# Designing a minibinder against N5-carboxyaminoimidazole ribonucleotide mutase

The binder covered a surface of bacterial N5-carboxyaminoimidazole ribonucleotide mutase where short helical stretches met several loops. Methionines, isoleucines and a valine made part of it hydrophobic, and polar side chains and exposed backbone lay around them. Every structure and binding outcome below was computed, and none was measured.

Target sequence: MSEPVVGVLVASPSELAIMQQAGAILERLGIPHETRVMSAARSPDVVDEYARTAFERGLKVLICTTGISGHLASAVAARTILPVIGVPIASEHMDGTMALVITAQMPRGVPVATVGVDASVNAAILAAQILGVADTEIQARLWKFKDDLAEGLRL

Starting binder, 68 residues in three helices: MTEEQREIRRVINEYLRRKKEEYLEKNPDGDPDVIEEFRLGRETVDEKLESGVEIGMYFVRLLEAKIV

The two are predicted to dock like this:
Amino acid sequence: MSEPVVGVLVASPSELAIMQQAGAILERLGIPHETRVMSAARSPDVVDEYARTAFERGLKVLICTTGISGHLASAVAARTILPVIGVPIASEHMDGTMALVITAQMPRGVPVATVGVDASVNAAILAAQILGVADTEIQARLWKFKDDLAEGLRL
Amino acid sequence: MTEEQREIRRVINEYLRRKKEEYLEKNPDGDPDVIEEFRLGRETVDEKLESGVEIGMYFVRLLEAKIV
Repeated sequence: MSEPVVGVLVASPSELAIMQQAGAILERLGIPHETRVMSAARSPDVVDEYARTAFERGLKVLICTTGISGHLASAVAARTILPVIGVPIASEHMDGTMALVITAQMPRGVPVATVGVDASVNAAILAAQILGVADTEIQARLWKFKDDLAEGLRL
Repeated sequence: MTEEQREIRRVINEYLRRKKEEYLEKNPDGDPDVIEEFRLGRETVDEKLESGVEIGMYFVRLLEAKIV
């Protein structure tokens, strides 16, 4: 049983499908992760507790989806020293432009590293790259992954 | 609040208003959670502007183009 090192947070169950793609990348790279559904608006205490305890629980990187409100990534980033990657999500009624802006435009001192709209795969790769800075096994997997891309792997 | 900040607020509020109207037109019995997201989006913008977050005019003009 591997303890998770990446925490993936989604604001609603409707975002699980796109974030499953991030999970698949993390699995491909041998990176233990966990996924949780929680709302900063409805369950602020749950989000606060998750973020405040993430470091001591062994998590190294957090990935958060954000909708037009931007609340989940912002609430998490305010409560942890861990890097937070924000994934702006498009929906049937919003094309994600607002989510992109609100996710990326954080106050000085409280960053969210923001990938493109619906770019859950790139969020997972970025998380792996952060972990790989000091982990030679992850570095090797990342180099193999780059070779696979050069040889035609489609994500 | 600066003139730039007032323009940022105006454009984003109009964007959210338009998108909420479009949503409700297609979904007359709209999902309360989706409706609440529009309200929270407005609050988030106000909080960022009050806290001194620098929202670039380039992004605002991008949103403005989507209103028209």

Each variant carried replacements in the binder and was compared with the template, the best design up to that point.

1. Changing tyrosine 23 to glutamate and glutamate 37 to leucine gave a variant that ranked lower. In the template, Tyr23 in helix 1 lay against target His93, and Glu37 in helix 2 hydrogen-bonded to target Ser69. Leucine cannot make such bonds, which may have mattered, but the variant yielded no reliable model to inspect.

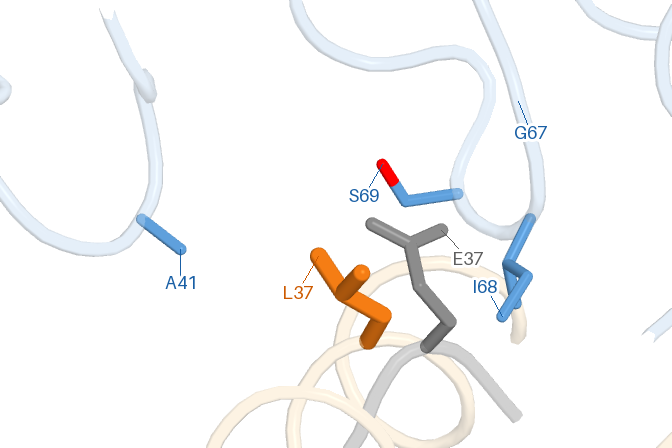
Glutamate 37 to leucine near target Ile68 and Ser69, with the old side chain gray, the new one orange and target residues blue. The close-ups each come from a single predicted structure, whose polar contacts are dashed; the text goes by what most predictions agree on, which may be fewer bonds.

2. With valine 34 to leucine and lysine 48 to tryptophan, both in helix 2, the prediction was about level. Leu34 still touched target His93. Trp48 gave up lysine's hydrogen bonds to the backbone of target Ile102 and Gln105 but lay along Ile102, Gln105, Met106 and Pro107. Broader packing may have offset the lost bonds.

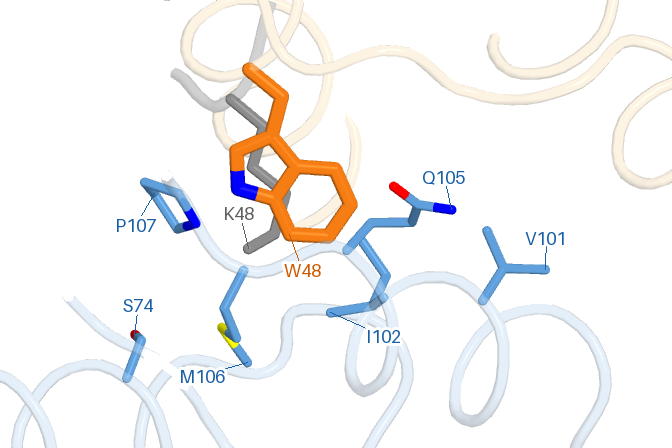
Lysine 48 to tryptophan beside target Ile102, Gln105, Met106 and Pro107.

3. A variant combining leucine 16 to methionine, tyrosine 23 to glycine, valine 34 to glutamate and threonine 44 to glutamine underperformed in silico. The original residues had met target Met98 (Leu16), His93 (Tyr23 and Val34), and Ser69 and His71 (Thr44). No trustworthy complex emerged, so the cause remained open.

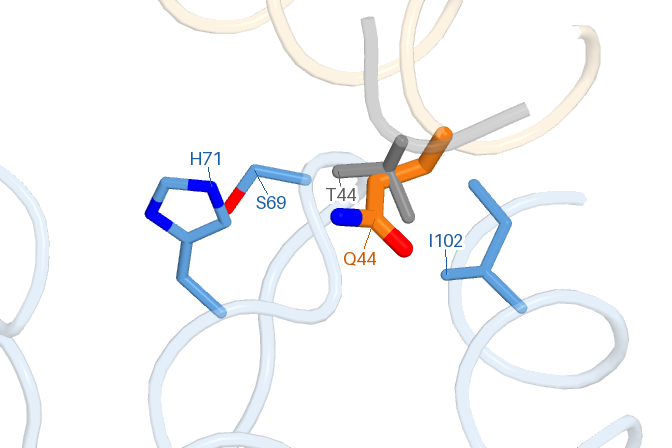
Threonine 44 to glutamine near target Ser69, His71 and Ile102.

4. Replacements of glutamate 37 to isoleucine and lysine 48 to histidine were predicted to bind worse. Isoleucine offered no polar partner for target Ser69, and histidine was perhaps too short to reach the backbone that lysine had bonded. The binder's placement was again uncertain, leaving both explanations tentative.

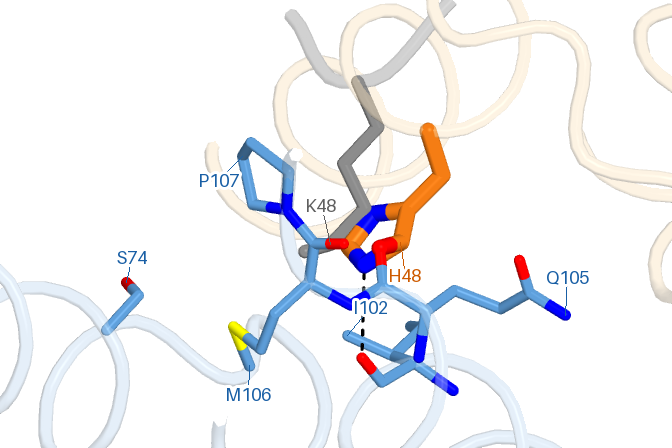
Lysine 48 to histidine near target Ile102 and Gln105.

5. The pairing of glycine 41 to alanine and glycine 56 to proline came out ahead in the prediction and became the template. Both glycines had only grazed the target. Now Ala41 in helix 2 rested on target Ile68, and Pro56, in the loop before helix 3, on target Gln105. Both replacements also restrict the backbone, so added packing and rigidity may each have helped.

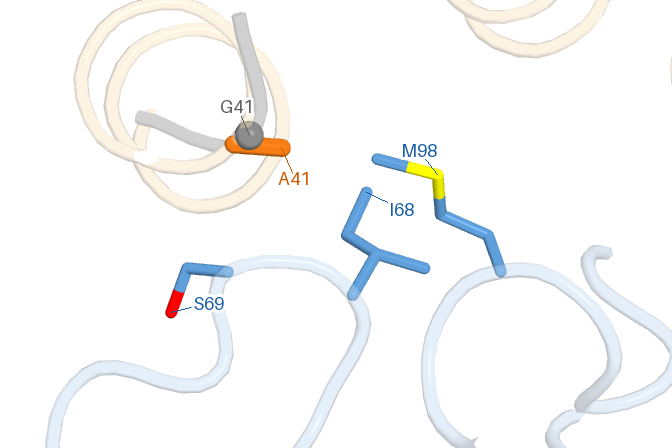
Glycine 41 to alanine beside target Ile68, Ser69 and Met98.

6. Changing leucine 16 to phenylalanine, tyrosine 23 to phenylalanine, phenylalanine 38 to tyrosine and lysine 48 to arginine ranked lower. Phe16 added contact with target Met94, Phe23 stayed on target His93, and Arg48 kept lysine's backbone bonds. Tyr38 hydrogen-bonded to His93 but left Met94, as did binder Tyr15 and Lys19. Disturbed packing around that methionine may have outweighed the new polar contacts.

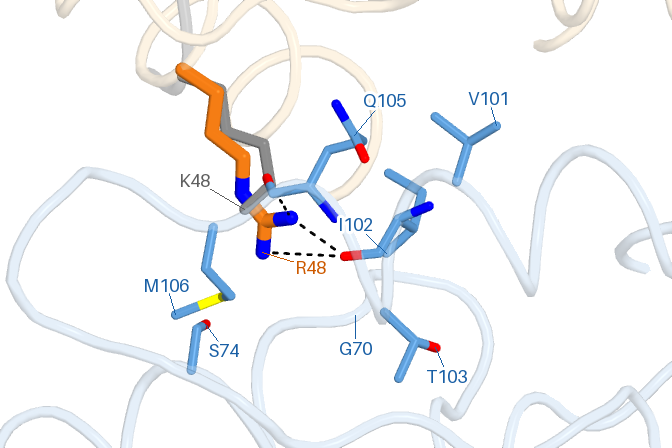
Lysine 48 to arginine near target Ser74, Ile102 and Gln105.

7. The variant with glutamate 47 to lysine and proline 56 to valine was expected to be a weaker binder. Position 47 in helix 2 made no lasting target contact with either side chain, while Val56 merely brushed target Gln105, where proline had packed. Losing the ring possibly loosened the loop, although the charge reversal could also have contributed.

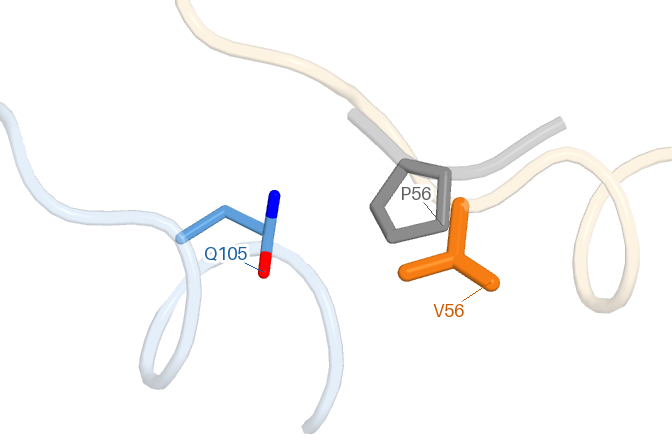
Proline 56 to valine beside target Gln105.

8. With glutamate 37 to lysine and isoleucine 55 to lysine, the design came out far behind in the prediction. Lys37 still touched target Ile68 but lost the hydrogen bonds to Ser69. In the loop, Lys55 gained a backbone bond to target Gln105, while binder Leu16 shifted from target Met98 to Met94. A likely cost was losing the carboxylate, which can accept bonds from both a serine hydroxyl and a backbone amide.

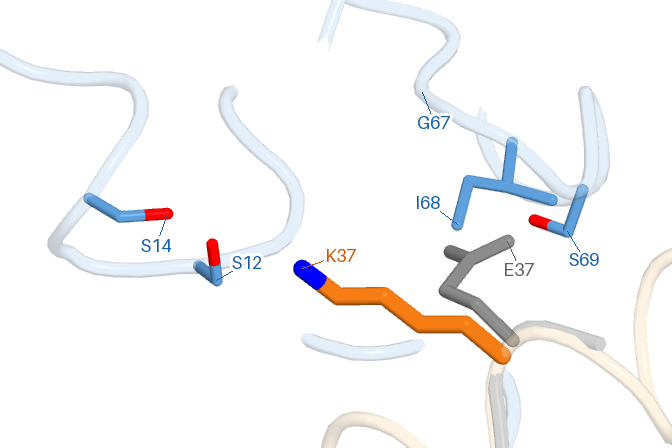
Glutamate 37 to lysine near target Gly67, Ile68 and Ser69.

9. Changing glutamate 37 to aspartate and glutamate 54 to histidine left the ranking essentially unchanged, and the template stayed. The shorter acid still hydrogen-bonded to target Ser69, and its backbone partner became target Ile68. His54 kept the loop's bond to target Gln105, which used the binder's main chain and so needed no particular side chain.

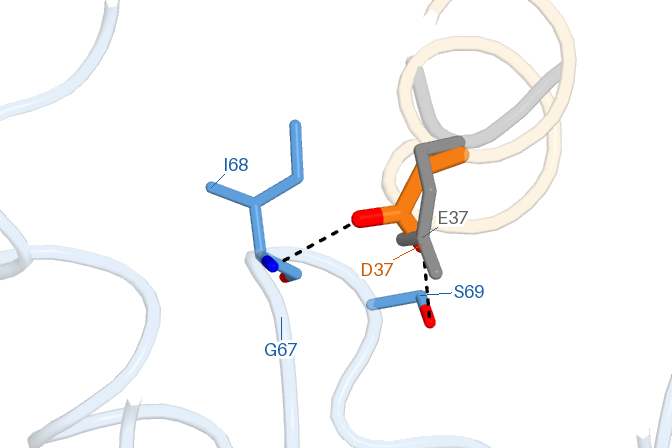
Glutamate 37 to aspartate beside target Gly67, Ile68 and Ser69.

10. A variant carrying leucine 16 to phenylalanine, threonine 44 to glutamate, valine 45 to isoleucine and lysine 66 to arginine underperformed in silico. Phe16 spread across more hydrophobic surface, Ile45 settled on target Ile102, and Arg66 in helix 3 retained the salt bridge to target Asp95. However, Glu44 bonded to target Ser74 instead of the Ser69 backbone, and binder Pro56 and Leu63 left target Gln105 and Thr97, respectively. The bulkier residues may have shifted the fit.

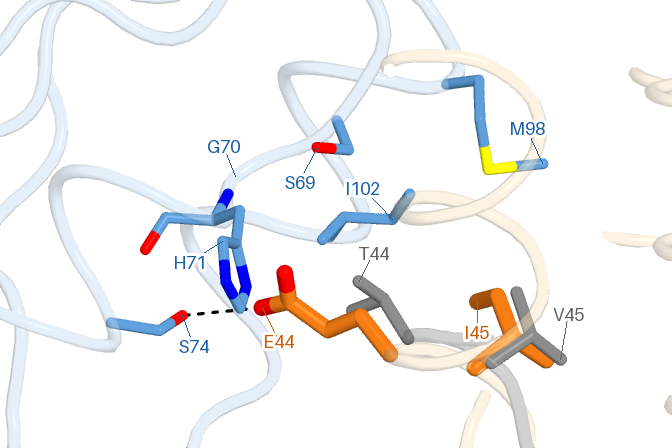
Threonine 44 to glutamate and valine 45 to isoleucine near target Ser69, Ser74 and Ile102.

11. Replacements of aspartate 33 to tyrosine and valine 53 to phenylalanine were predicted to bind worse. Tyr33 in helix 2 lay against target Ser12, Pro13 and Arg42 but could not keep aspartate's salt bridge to that arginine. Phe53 in the loop held target Pro107 and lost Gln105. Either loss could have outweighed the added aromatic surface.

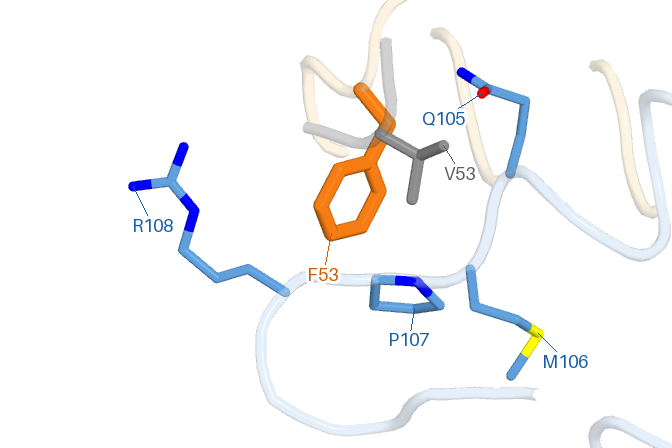
Valine 53 to phenylalanine beside target Gln105 and Pro107.

12. Changing leucine 63 to methionine and lysine 66 to arginine, both in helix 3, ranked lower. Met63 kept target Met98 but traded Thr97 for Val101. Arg66 preserved the salt bridge to target Asp95 and also left Thr97, suggesting that cover over this threonine was useful.

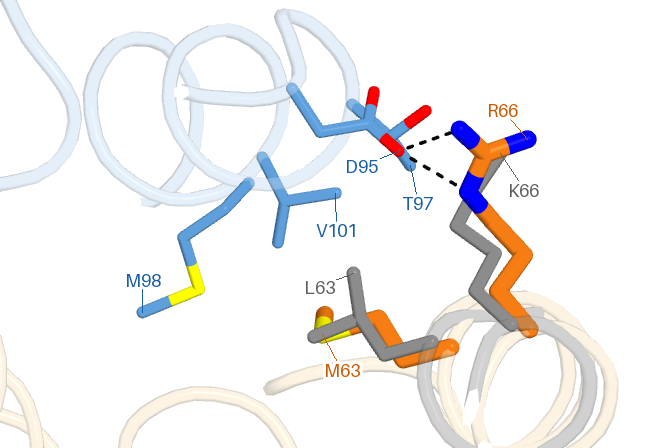
Leucine 63 to methionine and lysine 66 to arginine near target Asp95, Thr97, Met98 and Val101.

13. The combination of leucine 16 to alanine and leucine 40 to phenylalanine came out behind in the prediction. Alanine no longer reached target Met98, and Phe40 in helix 2 met only leucine's existing partners, target Ala41 and His71. Binder Pro56 also slipped off target Gln105. Hydrophobic contact appeared to have been lost without compensation.

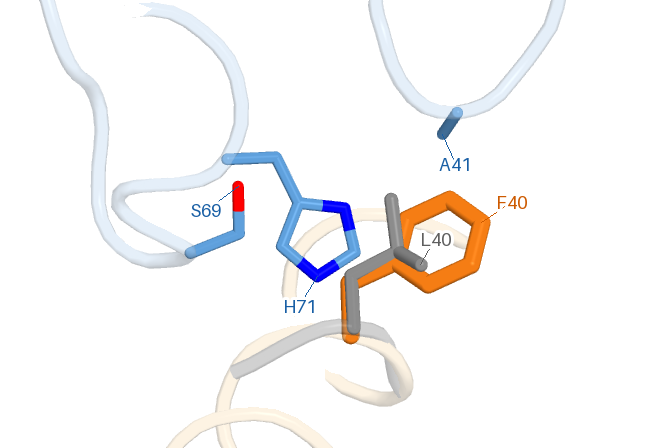
Leucine 40 to phenylalanine beside target Ala41 and His71.

14. With lysine 48 to arginine and phenylalanine 59 to leucine, the variant outperformed the template in silico and replaced it. Arg48 kept the backbone bonds to target Ile102 and Gln105, added a bond to Ser74, and lay against Met106 and Pro107. Leu59 in helix 3 touched target Val101 more lightly than phenylalanine had. Arginine's broad hydrogen-bonding group plausibly helped, but it had also appeared in the lower-ranked variant 6, so its value may have depended on the accompanying replacements.

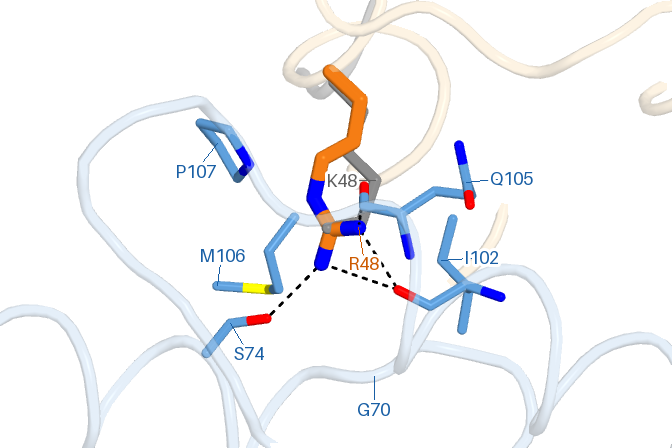
Lysine 48 to arginine beside target Ser74, Ile102, Gln105, Met106 and Pro107.

15. A variant with glutamate 37 to aspartate, arginine 42 to phenylalanine, glutamate 54 to histidine and tyrosine 58 to proline was expected to be a stronger binder and became the template. Asp37 and His54 bonded as in variant 9, where they had brought no gain. Binder positions 42 (helix 2) and 58 (helix 3) had no stable target contact before or after. They may have acted through the binder's own fold, since Leu16 returned to target Met98 and Glu36 reached target Ala41, but the contacts did not settle this.

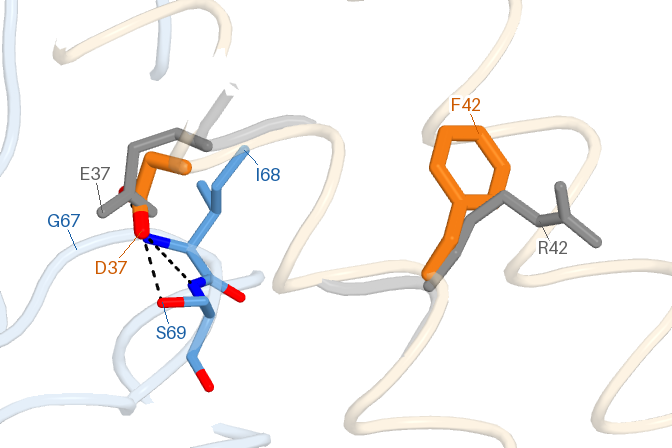
Glutamate 37 to aspartate and arginine 42 to phenylalanine, shown with target Gly67, Ile68 and Ser69.

16. Changing alanine 41 to leucine and lysine 66 to arginine ranked far lower. Leu41 reached beyond target Ile68 and Ser69 to Met94 and Met98, while binder Asp37 lost its hydrogen bonds to Ile68 and Ser69. Arg66 kept its salt bridge but left target Thr97. Leucine may have wedged helix 2 away from the target loop, though its effect was not isolated.

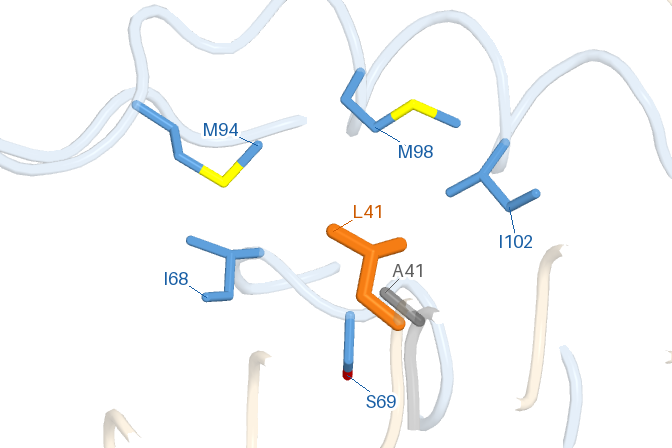
Alanine 41 to leucine among target Ile68, Ser69, Met94 and Met98.

Variant 15, which carried forward the replacements of variants 5 and 14, was the best overall. It ranked far above the starting design, with a confidently predicted interface.

Final binder: MTEEQREIRRVINEYLRRKKEEYLEKNPDGDPDVIEDFRLAFETVDERLESGVHIPMPLVRLLEAKIV

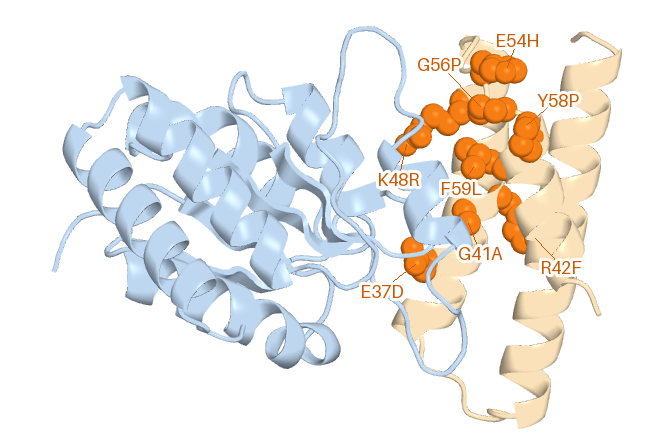
The final complex, with the target pale blue, the binder pale orange and side chains differing from the start as orange spheres.

The predictions favored a hydrophobic center held by polar anchors. Binder Ile12, Tyr15, Leu16, Phe38 and Leu63 covered target Met94 and Met98, with Tyr23 on target His93. The anchors were an acid at binder position 37 for target Ser69, Thr44 for that serine's backbone, Asp33 for target Arg42, Lys66 for target Asp95, and a long basic side chain at 48 for the backbone of target Ile102 and Gln105. Alanine suited the close approach at binder position 41, and the loop fared well with Val53, Pro56 and a main-chain bond from position 54 to target Gln105.

The predictions disfavored designs with a nonacidic residue at binder position 37, leucine at 41, arginine at 66, or replacements of Leu16 or Tyr23, although each was tried only alongside other replacements. Extra bulk generally fared poorly when it came at the expense of existing contacts.